Substitutions in a minibinder against pyridoxamine 5-phosphate oxidase

The target was pyridoxamine 5-phosphate oxidase from the Terrabacteria group.

Target sequence: MAGWADFEAQQPEFASRVRKLMRSRKHLTMATLRRDGSPRISGTEVQFAGGQLTIGSMPGAVKAMDLLRDGRIAIHGPTHDPVKSGSWRGEAKIAGRALETPAEGDAHAFWIDIDEVVITRLNEARDRLVIESWKPARGYRMTERA

Starting binder sequence: GLSPEIKRQIKARAAALAEGERRGTLGEALRRVFGSEEARGWTKRERLHLLWEVIQSAPAEDRHILYRLMRYLRDNNNVTADSIIAFLRELR

In silico complex, binder last:
């Protein structure tokens, strides 16, 4: 597990592309766990405060209560339809564990301790999926699928 | 949120950690802070707030210690000042 700054130090070019994808639109999607362990999908926004990946939430928000109980989280960046020509940006997602950090008033903020980072995109010929991933212990990996 | 008094204490300790890091290792500075009489009364939230303040300016080589301590505090419910000091002694 590692913070964003350590991921970025190990994979600066990959981290740059992940950051651009994660910030390509304001609103992202995240998954948290309900009390019974079932998944919840919610909207979120991310920040890269002090070189760390963080998220915030309104006071009393159910997704924040989920994370306070069980910090497991997945964040999917904005989606983009593939373009007919040129490069397709791909889509990024990050999995990890949230840890509460200071926030103003009764709001909640969370630092993301990263377990895995993924970009899914098409190859140049647009006929294969390219999966780029990183895990703290494993490092960077790229695979292609038909 | 934290009270104004606690916020001032945390900011003062974060500044002391930054100064101690310049004169020694971050692990040694953290052991001194968490071994203090004041720190024995800190809650988990106060300890995490301190570490969050420190990590914002920590150089890359020191962030590993901070991440490991933050994870230790997240994953354990029966944390004391003494257990934190023992944990820091096992790190390198």
């Amino acid at each position: 597990m590692a913070g964003w700054a350590d991921f970025e130090a190990q994979q600066p070019e990959f981290a740059s592309r992940v950051r651009k994808l994660m910030r390509s639109r304001k609103h992202l999607t995240m998954a948290t766990l309900r009390r019974d362990g079932s998944p919840r999908i919610s909207g979120t926004e991310v920040q890269f405060a002090g070189g760390q990946l963080t998220i915030g939430s309104m006071p009393g928000a159910v997704k924040a209560m989920d994370l306070l109980r069980d910090g497991r989280i997945a964040i999917h960046g904005p989606t983009h339809d593939p373009v007919k020509s040129g490069s397709w940006r791909g889509e990024a997602k990050i999995a990890g564990r949230a840890l509460e950090t200071p926030a103003e008033g009764d709001a909640h903020a969370f630092w993301i301790d990263i377990d895995e980072v993924v970009i899914t995109r098409l190859n140049e010929a647009r006929d294969r999926l390219v999966i780029e991933s990183w895990k703290p212990a494993r490092g960077y990996r790229m695979t292609e699928r038909a | 949120g934290l009270s104004p008094e606690i916020k001032r204490q945390i900011k003062a300790r974060a500044a002391a950690l930054a100064e101690g890091e310049r004169r020694g290792t971050l692990g040694e500075a953290l052991r001194r802070v968490f071994g203090s009489e004041e720190a024995r009364g800190w809650t988990k939230r106060e300890r995490l707030h301190l570490l969050w303040e420190v990590i914002q300016s920590a150089p890359a080589e020191d962030r590993h210690i901070l991440y490991r301590l933050m994870r230790y505090l997240r994953d354990n419910n029966n944390v004391t000042a003494d257990s934190i000091i023992a944990f820091l002694r096992e790190l390198r």

All structures and changes in binding described here were predicted by computation, and none was measured.

The first step evaluated W52→L in binder helix 4, and the result was a looser predicted binder than the starting design. The tryptophan had lain against target Q52, T54, T101, P102 and W111, whereas the leucine variant could not be placed reliably. Leucine was probably too small to cover a surface that suited the broad indole ring.

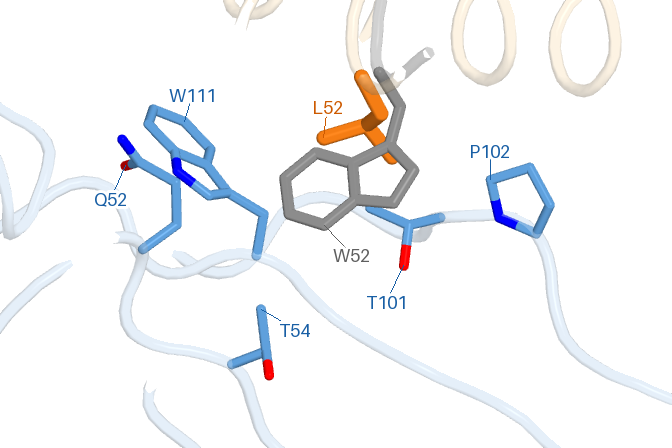
W52→L beside target Q52, T54, T101, P102 and W111, with the old side chain in gray, the new one in orange and target residues in blue. Here and below, any dashes link polar atoms that lie close in one sampled model; a bond that most other predictions lack is treated as absent in the text.

R71→G, in binder helix 5, lowered predicted affinity relative to the starting design. The arginine had rested against target M1 and D113, and the glycine variant had no dependable bound structure. Glycine offers no side chain for packing and tends to destabilize helices, either of which could have mattered.

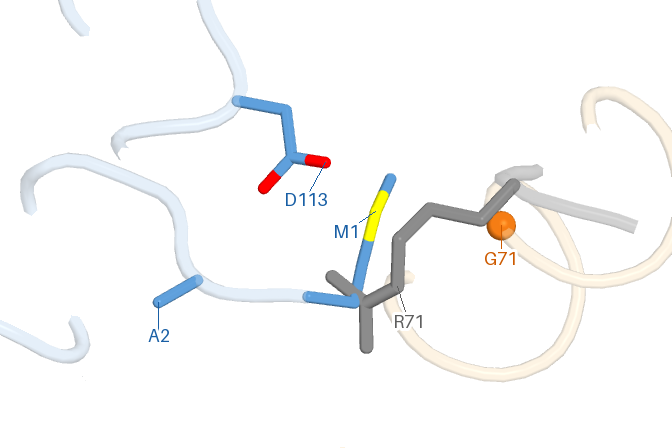
R71→G with target M1, A2 and D113.

The consequence of R74→M, further along helix 5, was weakened binding in the model. The arginine had packed against target R97 and L99 and formed a salt bridge with D113. The variant's position was uncertain, but methionine keeps much of arginine's length without its polar end, suggesting that this site needed some polar character.

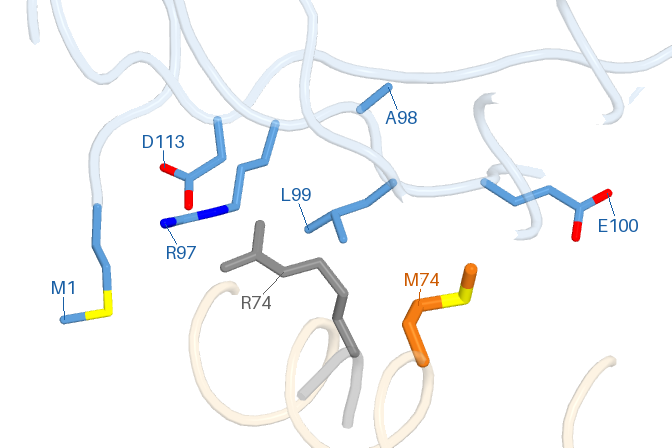
R74→M with target R97, L99, E100 and D113.

Predicted affinity was compromised by M70→K, also in helix 5. The methionine had sat against target L99 and W111, and no convincing complex emerged with lysine. A charge was probably costly to bury against these hydrophobic residues.

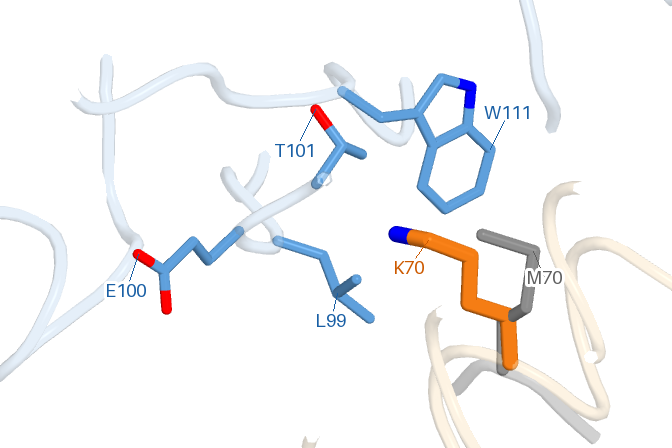
M70→K, overlaid on the earlier design's pose, with target L99, T101 and W111.

The Q56→S variant was a weaker predicted binder than the starting design. This helix 4 glutamine had only grazed target A49 and G50, and the serine variant could not be positioned with confidence. Such light contact did little to explain the loss, though serine's shorter reach or lower helix propensity may have contributed.

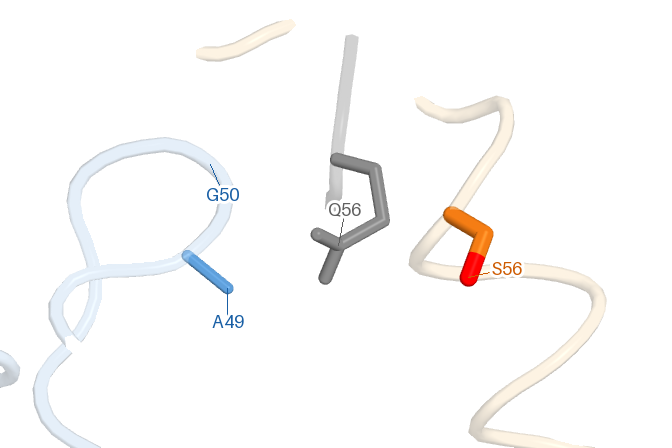
Q56→S with target A49 and G50.

Against the target, Y67→L was computed to perform worse than the starting design, which remained the current lead. The helix 5 tyrosine had packed against target G3, D6, Q52 and W111 and made hydrogen bonds to D6 and Q52. The leucine variant had no trustworthy pose, plausibly because it lacked both the flat ring and the hydroxyl.

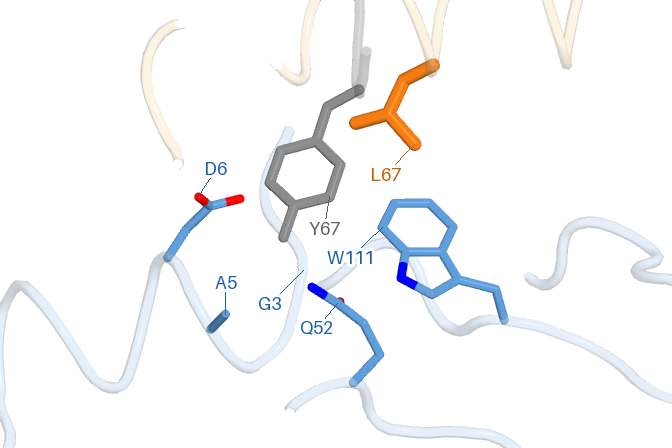
Y67→L with target G3, D6, Q52 and W111.

The next step evaluated I55→L in helix 4, giving a tighter predicted binder that became the current lead. Isoleucine had made no consistent contact with the target, while leucine packed against target Q52. Leucine branches further from the backbone and suits helices better, so the gain may have come from reach, helix stability or both.

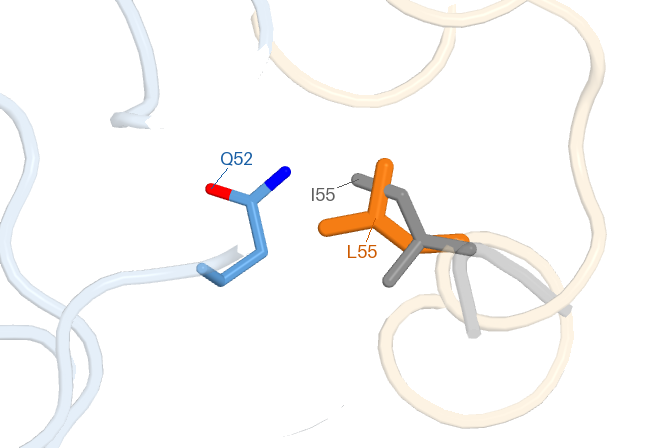
I55→L with target Q52.

R63→D, in helix 5, sharply lowered predicted affinity compared with the current lead. The arginine had packed against target A5 and formed a salt bridge with D6, and the aspartate variant could not be placed reliably. The substitution probably turned attraction to D6 into repulsion.

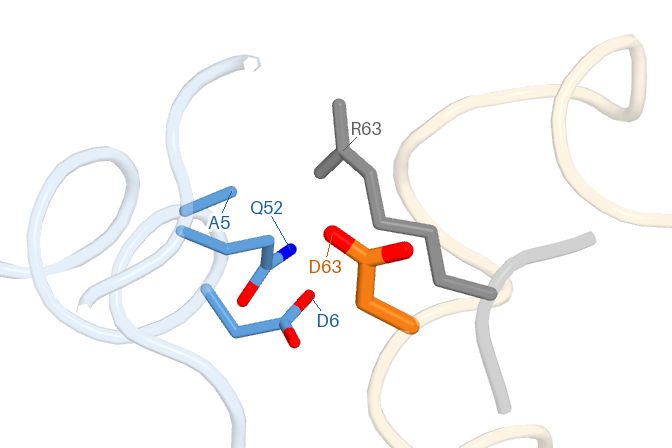
R63→D, overlaid on the earlier design's pose, with target A5, D6 and Q52.

The computed consequence of Y67→V was greatly weakened binding. In the current lead, the tyrosine lay against target G3, D6 and W111 and was hydrogen-bonded to D6 and Q52. Valine, like leucine before it, gave no credible complex. Both results suggested that a smaller aliphatic side chain could not replace tyrosine's combination of packing and hydrogen bonding.

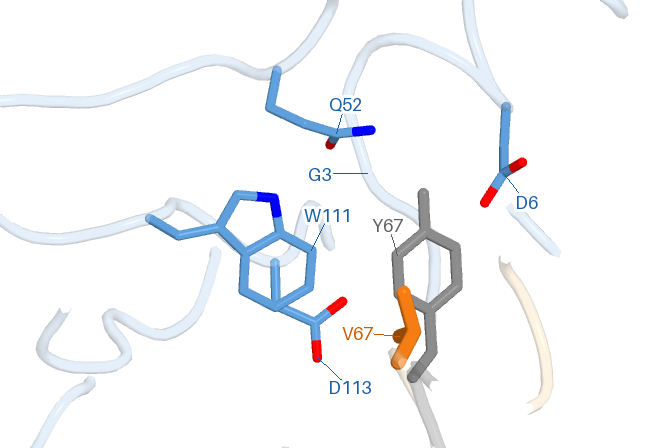
Y67→V with target G3, D6, Q52 and W111.

Predicted affinity was severely compromised by L55→K. The leucine had packed against target Q52, and the lysine variant's placement was uncertain. Since isoleucine and leucine had both given well-defined complexes, this helix 4 position appeared to prefer a nonpolar side chain.

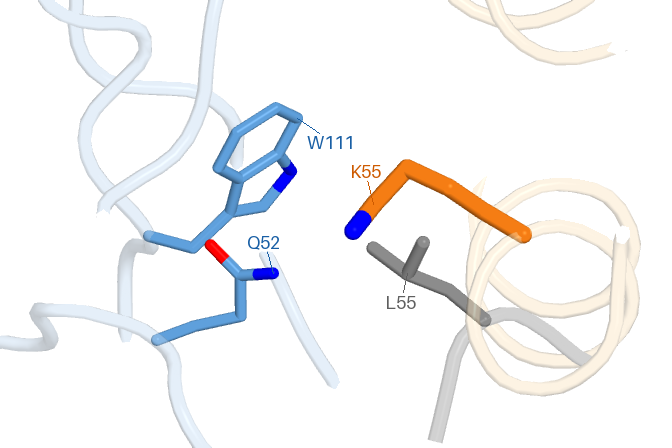
L55→K with target Q52 and W111.

The R74→H variant was a stronger predicted binder than the current lead and replaced it, with L55 retained. The arginine had packed against target R97 and L99 and paired with D113, but it also held its positive charge close to R97. Histidine gave up the salt bridge, kept the L99 packing and made a hydrogen bond to the backbone of target L67. Being mostly neutral, it may have eased the repulsion while supplying a polar group that methionine lacked.

Helix 4 contacts shifted too, so the gain may not have been purely local. Binder K44 took over the salt bridge to target E100 from R45, which instead bonded to the backbone of target G105. Binder L48 moved from target L99 to E100, and L55 lost its contact with target Q52.

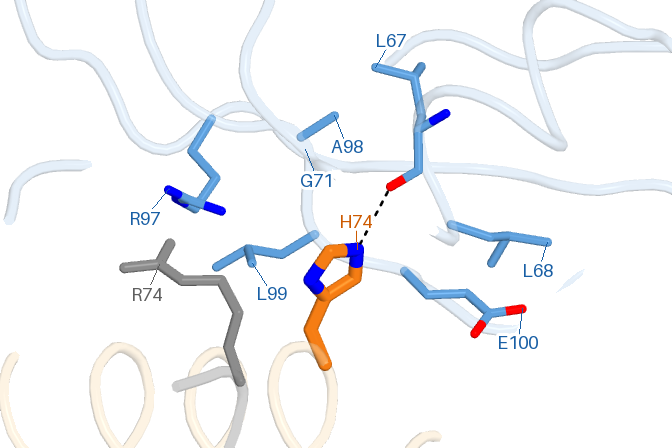
R74→H with target L67, R97, L99 and E100.

Against the target, R71→L was predicted to perform worse than the current lead. Leucine preserved the arginine's packing on target M1 and L99 and removed a positive charge near R97, so its own contacts did not explain the decline. Elsewhere, binder H74 switched its hydrogen bond from the target L67 backbone to R97, and binder K44 and L48 both lost contact with target E100. Those indirect changes may have outweighed any relief from repulsion.

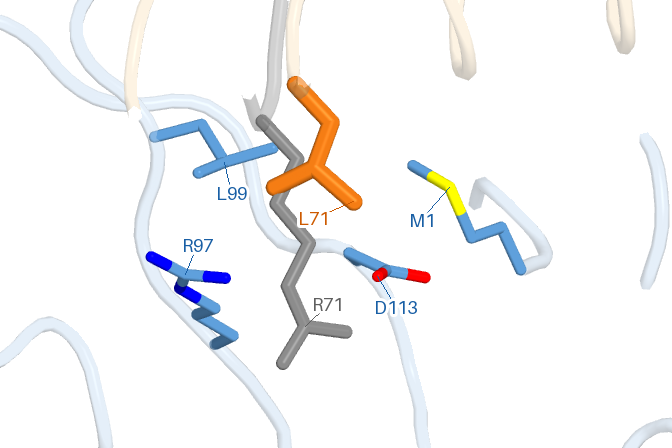
R71→L with target M1, R97, L99 and D113.

The following step evaluated H74→F and yielded a far looser predicted binder than the current lead. Phenylalanine packed against target L68, L99 and E100 but could not make histidine's hydrogen bond to the L67 backbone. Binder K44 and L48 again lost target E100, and R45 lost its bond to the target G105 backbone. Together with the methionine result, this suggested that hydrophobic packing alone was insufficient at position 74.

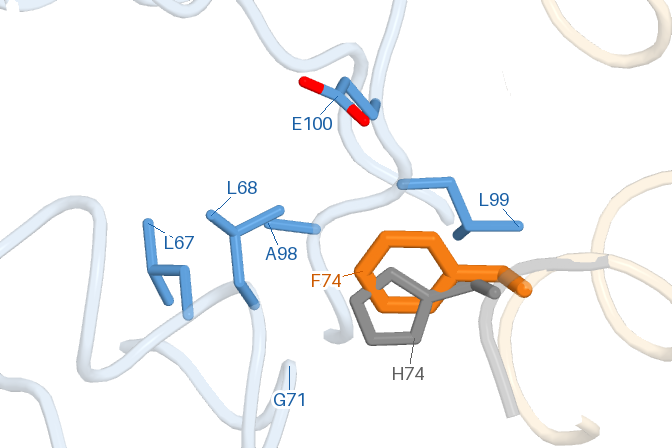
H74→F with target L67, L68, L99 and E100.

R63→Y greatly lowered predicted affinity relative to the current lead. The arginine had formed a salt bridge with target D6, and the tyrosine variant had no dependable bound structure. Because a neutral residue fared poorly as well as an acidic one, the positive charge itself seemed to matter.

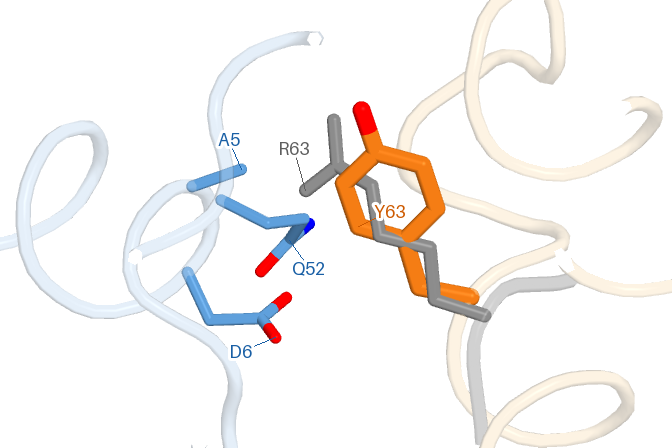
R63→Y with target A5, D6 and Q52.

The consequence of H64→Q, in helix 5, was greatly strengthened binding in the model, and the variant became the current lead, keeping L55 and H74. Histidine had made no lasting target contact, whereas glutamine formed a hydrogen bond to the backbone of target M1. Binder R63 also regained packing against target A5, and R45 gained a hydrogen bond to the target A103 backbone. The flexible amide probably reached a partner that the stiffer ring could not, helping to secure the target's N-terminal end.

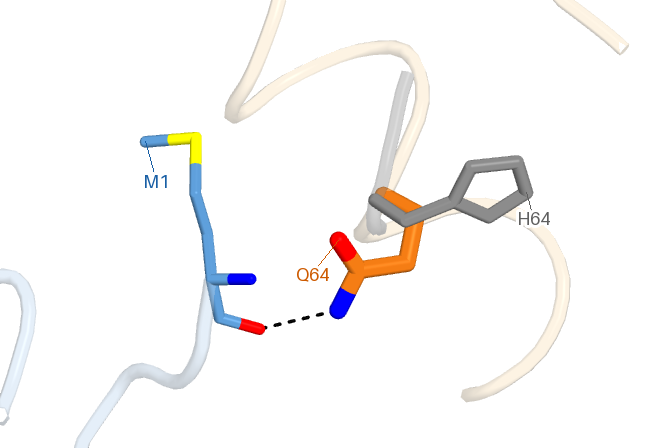
H64→Q with target M1.

Predicted affinity was heavily compromised by R63→Y when it was made alongside Q64 in the current lead. This time the complex could be modelled, and tyrosine kept the packing on target A5 but lost the salt bridge to D6. Binder R68 gained contact with target M1, while binder K44, R45 and L48 lost their respective contacts with target E100, A103 and P102. Neither the retained packing nor the neighboring glutamine appeared to compensate for the missing charge.

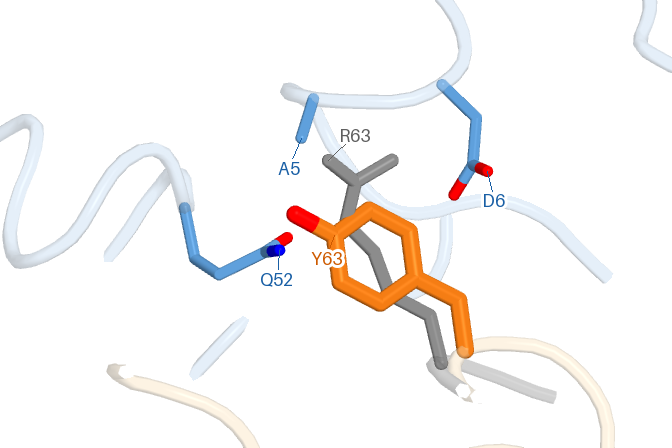
R63→Y in the Q64 background, with target A5, D6 and Q52.

The best design overall carried I55→L/H64→Q/R74→H. It was predicted to bind far better than the starting design, with a confidently modelled interface.

Final binder sequence: GLSPEIKRQIKARAAALAEGERRGTLGEALRRVFGSEEARGWTKRERLHLLWEVLQSAPAEDRQILYRLMRYLHDNNNVTADSIIAFLRELR

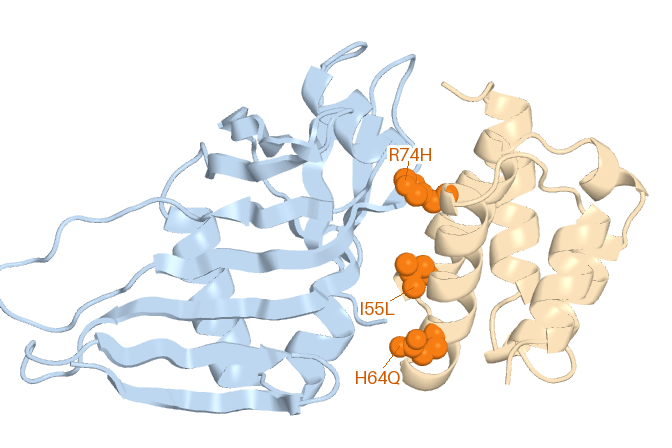
The whole final complex, with the target in pale blue, the binder in pale orange and side chains that differ from the start as orange spheres.

For this target, the predictions favored an interface carried by binder helices 4 and 5, with aromatic residues on either helix meeting target Q52 and W111. Binder W52 supplied a broad ring that also covered target T54, T101 and P102, and Y67 combined packing with hydrogen bonds to target D6, Q52 and the G3 backbone. Nonpolar side chains were preferred at binder position 70, against target W111, and at 55, although L55 had no steady target contact in the final model.

Around this core, the predictions favored specific polar side chains on the binder: arginine at 63 to pair with target D6, and glutamine at 64 and 56 to reach the backbones of target M1 and G50. Histidine was best at 74, beside target L99, although its L67 hydrogen bond was absent from the final model. Binder R71 was better kept despite lying near target R97. Binder K44, R45, L48 and H49 held the target stretch from E100 to A103; they were never substituted, but several weaker variants lost contacts there.

The changes to avoid, according to these predictions, were smaller aliphatic residues at binder positions 52 and 67, lysine at 55 or 70, serine at 56, loss of the positive charge at 63, glycine or leucine at 71, and a purely hydrophobic side chain at 74.